# Substitutions in an antibody Fv against a DUF6883 domain-containing protein

The target is a bacterial DUF6883 domain-containing protein.

Target sequence (residues cited without a prefix): MRLPHGDQAIVEMVKLQEYCLSPTHPRGRHKARVFAAVLGITADNAEILRDALLRAALAGDAILTSQDAFGQRYVIDFQMQGPRGTAIVRSAWIVRTGEHIPRLTSCYVR

Starting Fv (heavy chain H: and light chain L:, each numbered sequentially): VH: QITLKESGPTLVKPTQTLTLTCTVSGFSLTKDNVHWIRQPPGKALEWLGVINVRGKAQYNAAFMSRLTITKDNSKNQVVLTMNNMDPVDTATYYCARSEEGDGPLDYWGQGTLVTVSS VL: DIQMTQSPSSLSASVGDRVTITCKASQDLLEKFAWYQQKPGKAPKLLIYDAEYLDTGVPDRFSGSGYGTDFTFTISSLQPEDIATYFCQQAFTASSTFGQGTKLEIK

Structure prediction before any mutation:
């Protein structure tokens, strides 16, 4: 299925730079290491990842994974090319209860 | 440095309402979630509920009829209220942090033992 | 609700032994799975998240694996300080669910 309102999806640069691509974040550092090694993506060129995530939100195949008091959660796997190579990226999204717009919660190289 | 600390009464009588406060430091309640977990003596961990950055709560279905979790972001406090306490509710109560949208509980309070007896 | 079946419920082993604990979920969790250590009288401590990654400061004798419904926790060479109860947890939904625990004792 398509991500609901995927054309309005939000990818916060802070989420990418301080978590998914952060070499010092307690749990994000493992994601960051793989992004750098496989795709050549770091906090310094995070916009490459943001733009790929926005394209995936628009056109990717979303799978509803859970629903609870916080909202509906979706996963989109997509292929992307970075400076060092190509990989499948898994992105996690939430549509918050009472809202309509999906927000990125996490992403990592699969 | 991230810390969480549970405080409140250590002894309550059956039918009374328990109120526990989790005071947090080193992170903002506007950026991270706080969970309540309990552990009866010698038994497994029981997840009670979570309150998210926006103040919405999700509860364990077994407790939701008597359980309320609230917070005050400016005071760095998360409050557990549990009505109609019973001796089977005797347990150590913990608060713990997860990052927004994630489930791993990376920082825990030391816990507080609450005894429910006549 | 997601059910977590952890086995064994208790385990005795000698220093230096390889220890394995398993956990089965009632539905597919992908890799959203964590392991905790609880030493006597202490709060639980996160050891492993996303099924396989060690949290900061966790010794490399600890490891985790699994995907979907079947997850495994291993201590490659048991040390005396590893006396604890170990819990698995699903991290797939907001409603965190724990296994019943495995009490590990040294012979």
């Amino acid at each position: 299925m398509r991500l609901p309102h995927g054309d309005q999806a939000i990818v916060e640069m802070v989420k990418l730079q301080e978590y998914c691509l952060s070499p010092t974040h307690p749990r994000g550092r493992h994601k960051a290491r793989v992004f750098a090694a496989v795709l050549g993506i770091t906090a310094d060129n995070a916009e490459i990842l943001r733009d790929a995530l926005l394209r995936a939100a628009l056109a990717g195949d979303a799978i509803l994974t859970s629903q609870d008091a916080f909202g509906q959660r979706y996963v989109i796997d997509f292929q992307m090319q970075g400076p060092r190579g190509t990989a499948i990226v898994r992105s996690a999204w939430i549509v918050r209860t009472g809202e309509h717009i999906p927000r990125l919660t996490s992403c990592y190289v699969r | 440095q991230i810390t969480l600390k549970e405080s409140g009464p250590t002894l309550v009588k059956p039918t009374q309402t328990l109120t526990l406060t989790c005071t947090v430091s080193g992170f903002s309640l506007t950026k991270d979630n706080v969970h309540w977990i309990r552990q009866p003596p010698g038994k497994a961990l029981e997840w009670l509920g979570v309150i998210n950055v926006r103040g919405k709560a999700q509860y364990n279905a077994a407790f939701m009829s008597r359980l309320t979790i609230t917070k005050d972001n400016s005071k760095n406090q998360v409050v557990l209220t549990m009505n109609n306490m019973d001796p089977v509710d005797t347990a150590t109560y913990y608060c713990a942090r997860s990052e927004e949208g994630d489930g791993p509980l990376d920082y825990w309070g030391q816990g507080t033992l609450v005894t429910v007896s006549s | 609700d997601i059910q977590m079946t952890q086995s064994p419920s208790s385990l005795s082993a000698s220093v230096g032994d390889r220890v394995t604990i398993t956990c089965k979920a009632s539905q597919d969790l992908l890799e959203k799975f964590a392991w905790y250590q609880q030493k006597p009288g202490k709060a639980p401590k996160l050891l492993i998240y996303d099924a396989e990654y060690l949290d900061t400061g966790v010794p490399d004798r600890f490891s985790g694996s699994g995907y979907g419904t079947d997850f495994t926790f291993t201590i490659s060479s048991l040390q005396p300080e590893d006396i604890a109860t170990y819990f698995c947890q699903q991290a797939f939904t907001a409603s965190s669910t724990f296994g019943q625990g495995t009490k590990l004792e040294i012979k």

All structures and binding effects are computed rather than measured, and may be mistaken.

## H:R54->P and L:D50->A

Introduce H:R54->P and L:D50->A, and the result is essentially no shift in predicted binding. Proline keeps the CDR-H2 contact with R96 without placing a positive charge beside it, while alanine gives up the CDR-L2 salt bridge to K31. Relief of repulsion may offset the lost ion pair. The starting design remains the reference.

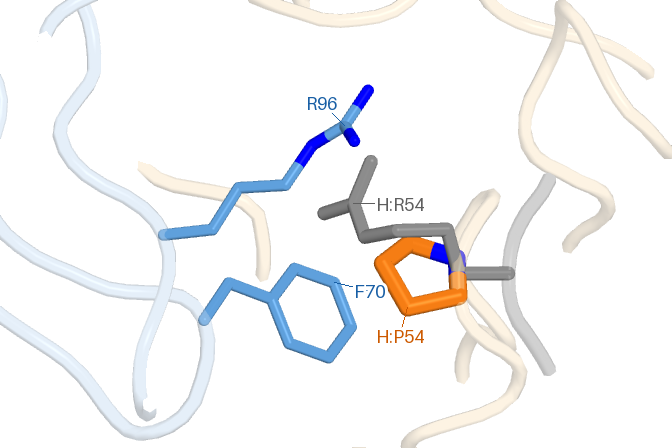
H:R54->P near F70 and R96, with the old side chain gray, the new one orange and target residues blue. In every panel, a dashed line is a polar contact in that particular model; the text follows the consensus of the predictions, so the two can differ.

## H:A57->T and H:P104->Y

The predicted affinity of the H:A57->T, H:P104->Y variant rises far above the reference. The new side chains do little to explain this: threonine, like alanine, only grazes A69 and F70, and tyrosine skims R27 where proline lay against it. Elsewhere, H:D102 gains a salt bridge to R27 and L:F92 reaches S66, so replacing the proline may let CDR-H3 settle differently. Both substitutions are carried forward.

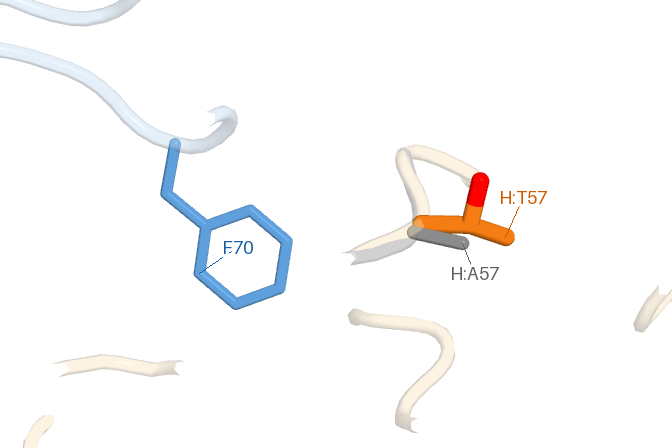
H:A57->T beside target F70.

## H:K56->I and L:L54->Q

The variant with H:K56->I and L:L54->Q is predicted to bind the target better. Lysine rests on F70 alone, whereas isoleucine covers both A69 and F70, a nonpolar patch that plausibly suits a branched hydrocarbon. L:Q54 stays at the fringe, near R29 and now H30. H:R54 also gains a hydrogen bond to the T97 backbone. The contributions cannot be separated, and both substitutions enter the reference.

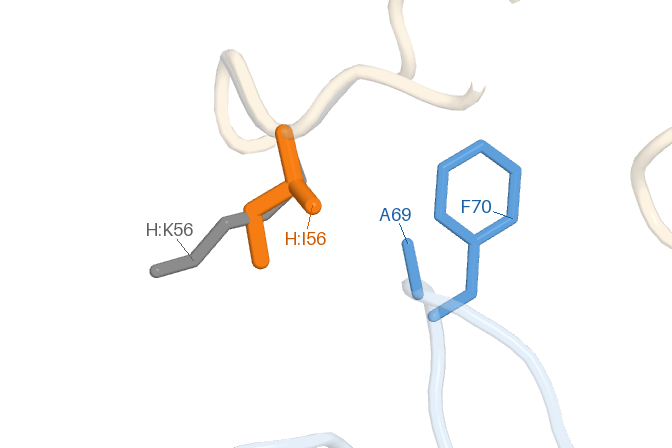
H:K56->I with target A69 and F70.

## H:R54->E and L:Y49->W

Combining H:R54->E with L:Y49->W brings a steep decline in predicted binding. In the reference, H:R54 lies along R96 despite their like charges, bonds to the T97 backbone and pairs with target E99. Glutamate forfeits these contacts and sets acid against acid. Tryptophan covers R27 and H30 but lacks the tyrosine's hydrogen bond to H30. Neither is kept.

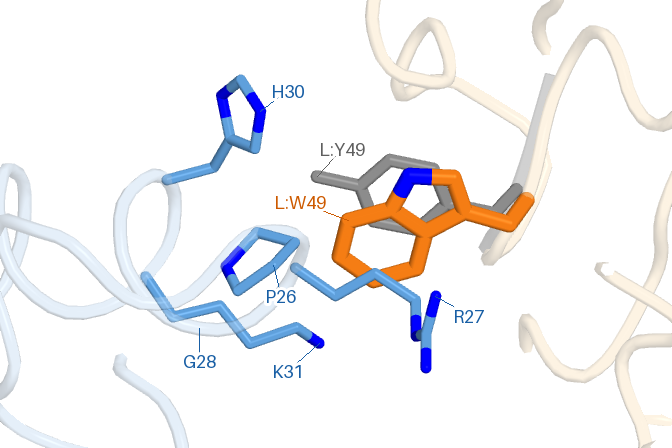
L:Y49->W among target P26, R27, H30 and K31.

## H:Q58->M and H:D102->L

With H:Q58->M and H:D102->L, modelled affinity sinks far below the reference. Methionine spreads over D68, A69 and F70 but loses the glutamine's hydrogen bond to the A69 backbone. Leucine trades the R27 salt bridge for contact with Y19, and H:I56 slips off A69. Added nonpolar contact appears to be poor compensation for the polar bonds, and the reference stands.

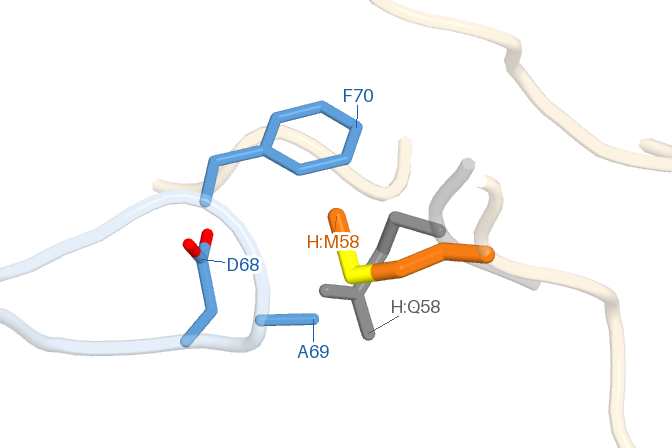
H:Q58->M beside target D68, A69 and F70.

## H:N52->F and L:Y49->Q

For H:N52->F with L:Y49->Q, the prediction is much weaker binding. In the reference, H:N52 sits against F70, while L:Y49 lies on R27 and hydrogen-bonds to H30. The variant cannot be placed reliably on the target, so its contacts offer no explanation. Crowding of F70 by the larger ring is only a conjecture. The pair is dropped.

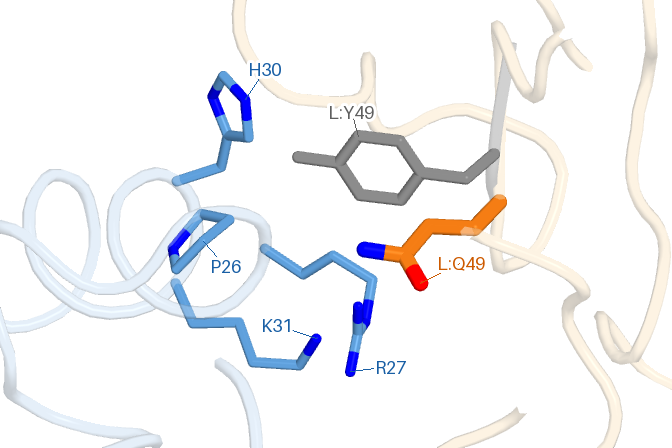
L:Y49->Q with target P26, R27, H30 and K31.

## H:N52->D and H:I56->K

Introduce H:N52->D and H:I56->K, and computed binding falls sharply. Both positions still touch F70, but the restored lysine misses A69, and L:A94 no longer rests against D68. The substitutions put charges beside an aromatic ring, where the cost of shedding water may go unrepaid. The reference is unchanged.

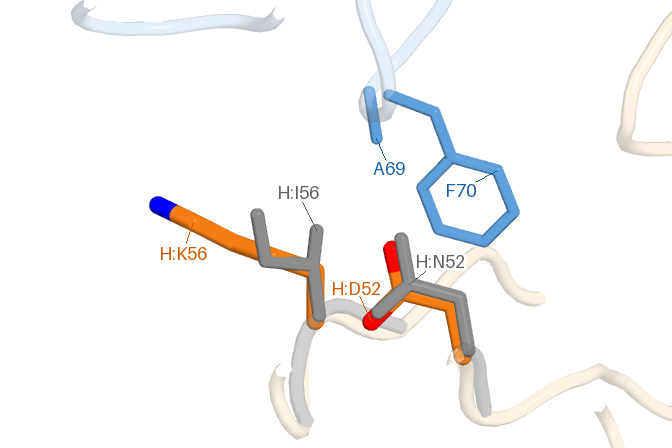
H:I56->K and H:N52->D around target A69 and F70.

## H:R54->Y and L:F92->W

The expected affinity of the H:R54->Y, L:F92->W variant drops far below the reference. Tyrosine lies against R96 and hydrogen-bonds to it, but abandons T97 and target E99. Tryptophan keeps T65 and exchanges S66 for V75. Removing the like-charge pairing evidently does not make up for the other changes, and neither substitution is retained.

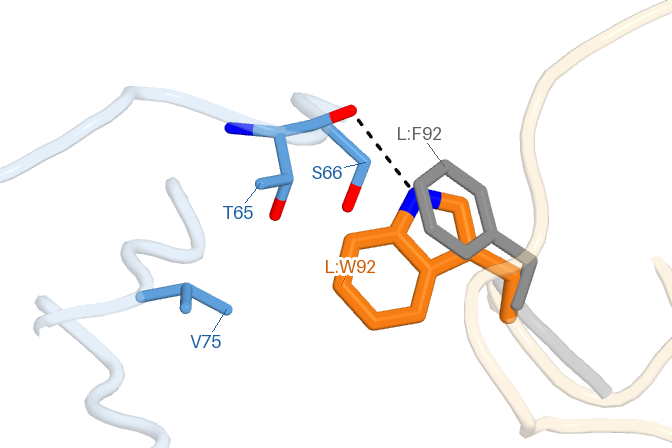
L:F92->W near target T65, S66 and V75.

## H:R54->K and L:D55->T

The variant carrying H:R54->K and L:D55->T is predicted to bind far worse. Lysine preserves the contact with R96 and the bridge to target E99, but not the hydrogen bond to T97, which may need arginine's longer reach. L:T55 is as peripheral as the aspartate, although a negative charge disappears from the vicinity of R27 and R29. Either loss could matter, and the reference holds.

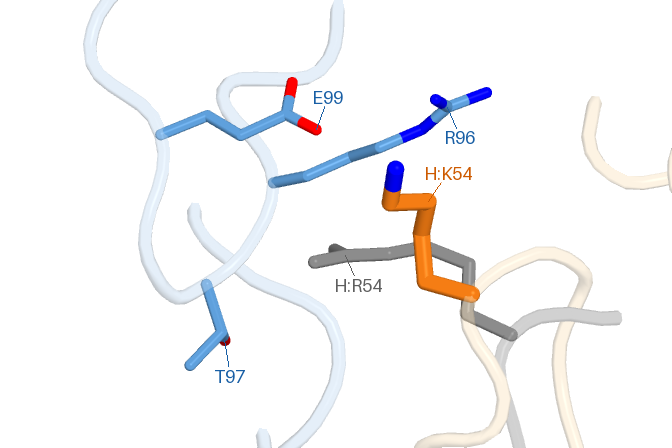
H:R54->K with target R96, T97 and E99.

## H:G101->D

Introducing H:G101->D alone yields an improvement in predicted binding. Glycine makes no lasting contact, whereas aspartate forms a salt bridge with K15 and rests on T105. Nearby, H:D102 closes against R27 as H:D106 eases away from it. The gain belongs to this one substitution, most likely through the new ion pair, and the variant becomes the reference.

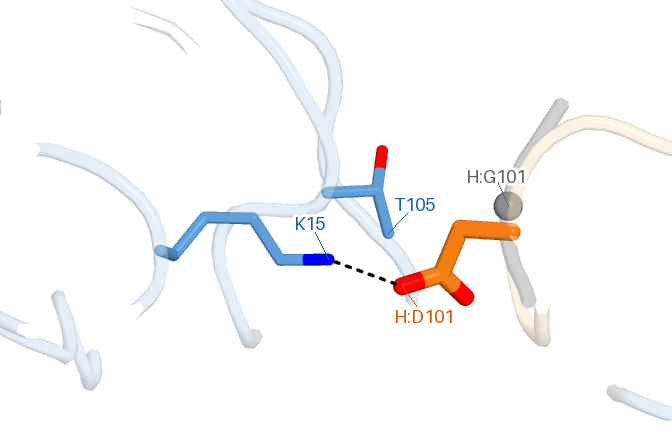
H:G101->D beside target K15 and T105.

## L:Q54->R and L:F92->L

With L:Q54->R and L:F92->L, computed affinity stays about level with the reference. Arginine, like the glutamine, only brushes the target near R29. Leucine loses T65 but stays on S66 and adds a backbone hydrogen bond to it, apparently an even exchange. Neither is adopted.

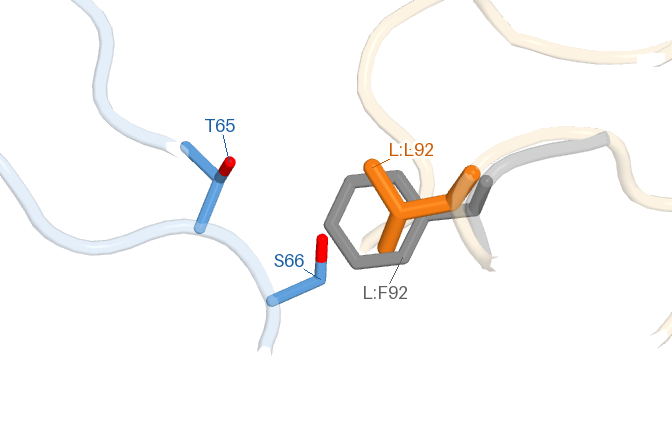
L:F92->L beside target T65 and S66.

## H:N52->S and H:D101->T

The H:N52->S, H:D101->T variant is expected to bind the target worse. Serine maintains the asparagine's contact with F70. Threonine touches K15 but cannot form the salt bridge, and it loses T105. This fits a role for negative charge at H:101, although the serine may share the cost. The reference is retained.

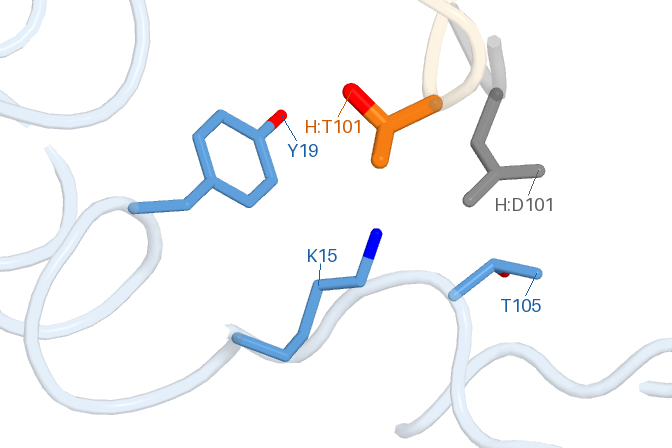
H:D101->T among target K15, Y19 and T105.

## H:R54->K and L:T93->S

Pair H:R54->K with L:T93->S, and predicted binding declines. Lysine leaves a positive charge near R96 while losing both the close fit against it and the T97 hydrogen bond. Serine, like threonine, only skirts S66, D68 and R73. H:D102 and H:Y104 also loosen around R27. The lysine seems the likelier cause, and both substitutions are set aside.

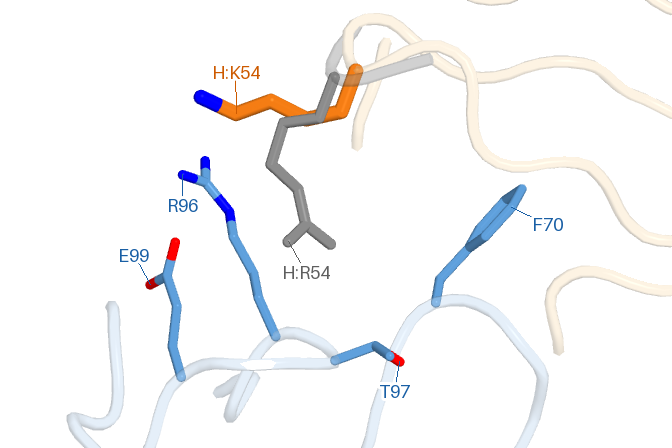
H:R54->K near target F70, R96, T97 and E99.

## H:I56->V and L:F92->L

The modelled affinity of the H:I56->V, L:F92->L variant roughly matches the reference. Valine covers A69 and F70 as isoleucine does, suggesting that either branched side chain suffices. Leucine again exchanges T65 contact for a backbone hydrogen bond to S66. The reference does not change.

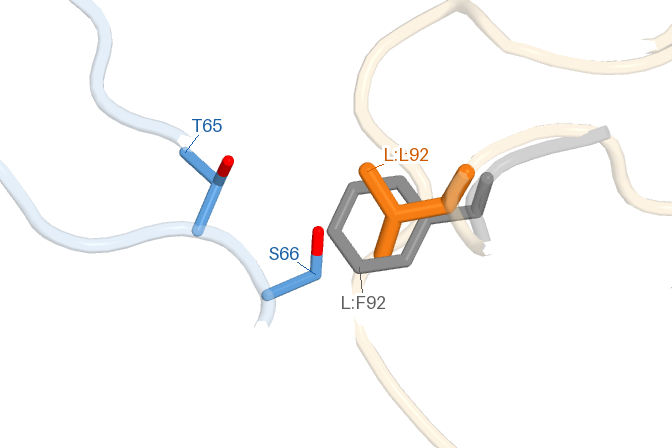
L:F92->L with target T65 and S66.

## L:Y49->G and L:D55->P

For L:Y49->G with L:D55->P, the prediction is about equal binding. Glycine removes the ring that lies on R27 and H30, along with its hydrogen bonds to H30 and the P26 backbone. Proline remains marginal, as the aspartate was, and L:Q54 gains a backbone hydrogen bond to H30. That bond may compensate in part, but the contacts do not fully explain the tolerance. Neither substitution is carried forward.

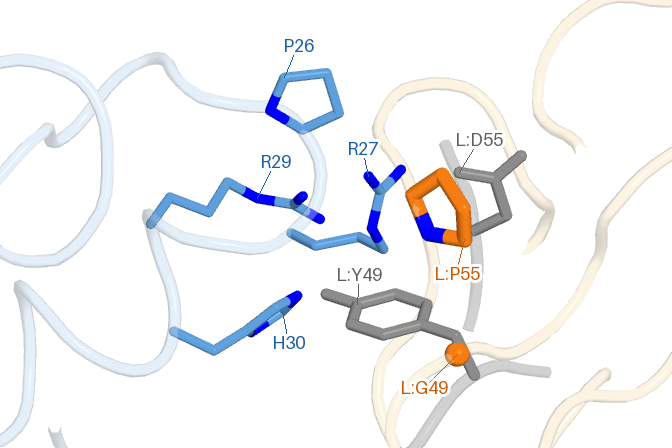
L:Y49->G and L:D55->P near target P26, R27, R29 and H30.

## H:R54->Y and L:Y53->V

Introduce H:R54->Y and L:Y53->V, and the result is a large loss of predicted binding. Tyrosine again hydrogen-bonds to R96 in place of T97, while valine maintains contact with H30. H:D102 and H:Y104 fit less closely on R27, and L:Y49 loses its bond to P26. A salt bridge gained between L:E31 and R90 apparently cannot offset this, and the reference stands.

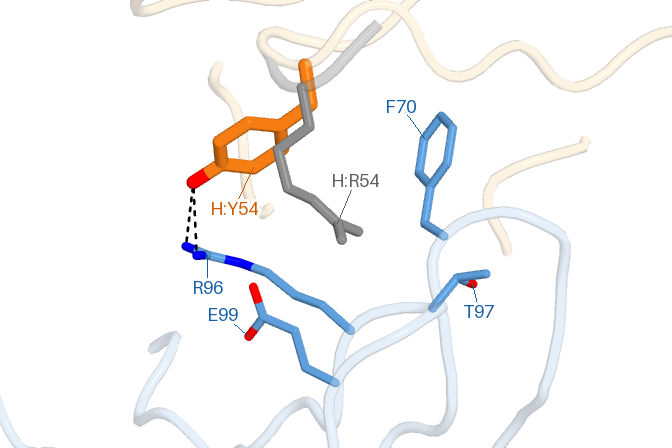
H:R54->Y among target F70, R96, T97 and E99.

## What the target asks of a binder

The best design combines H:K56->I, H:A57->T, H:G101->D, H:P104->Y and L:L54->Q, and is predicted to bind far better than the start.

Its sequence: VH: QITLKESGPTLVKPTQTLTLTCTVSGFSLTKDNVHWIRQPPGKALEWLGVINVRGITQYNAAFMSRLTITKDNSKNQVVLTMNNMDPVDTATYYCARSEEDDGYLDYWGQGTLVTVSS VL: DIQMTQSPSSLSASVGDRVTITCKASQDLLEKFAWYQQKPGKAPKLLIYDAEYQDTGVPDRFSGSGYGTDFTFTISSLQPEDIATYFCQQAFTASSTFGQGTKLEIK

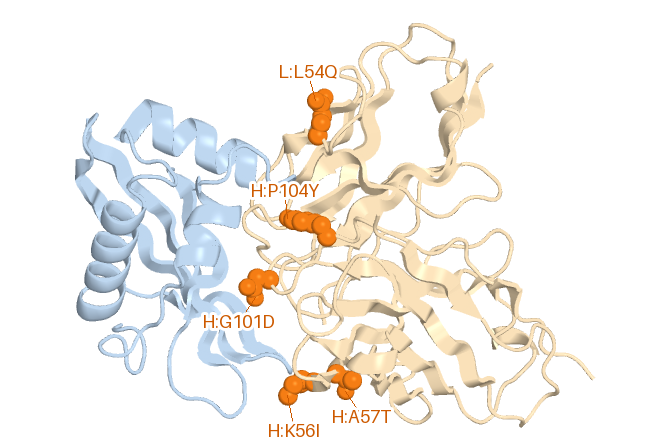
The whole final complex, with the target pale blue, the binder pale orange and side chains that differ from the start as orange spheres.

The predictions favor an acidic CDR-H3 facing the target's basic residues. H:E99, H:D102 and H:D106 pair with R27, against which H:Y104 also lies in the final model. H:E100 pairs with R96 and H:D101 with K15, and only H:D101 has its benefit shown in isolation.

At A69 and F70, they favor uncharged side chains: isoleucine or valine at H:56, asparagine at H:52, and glutamine at H:58 to bond with the A69 backbone. H:V50 and L:A94 complete the surroundings of F70. At H:54 they favor arginine despite the neighboring R96, probably for its bond to T97. Every variant that replaces it once that bond is present fares worse, whereas the proline variant, made without that bond to lose, holds level.

The light chain appears more permissive. Phenylalanine or leucine serves at L:92, and variants lacking the L:Y49 ring or the L:D50 salt bridge can match their references.

The changes to avoid, with the caution that each is seen only alongside another, are removing the acids at H:101 and H:102, replacing H:R54 even with lysine, giving up the H:Q58 hydrogen bond, and placing charge or a bulky ring beside F70.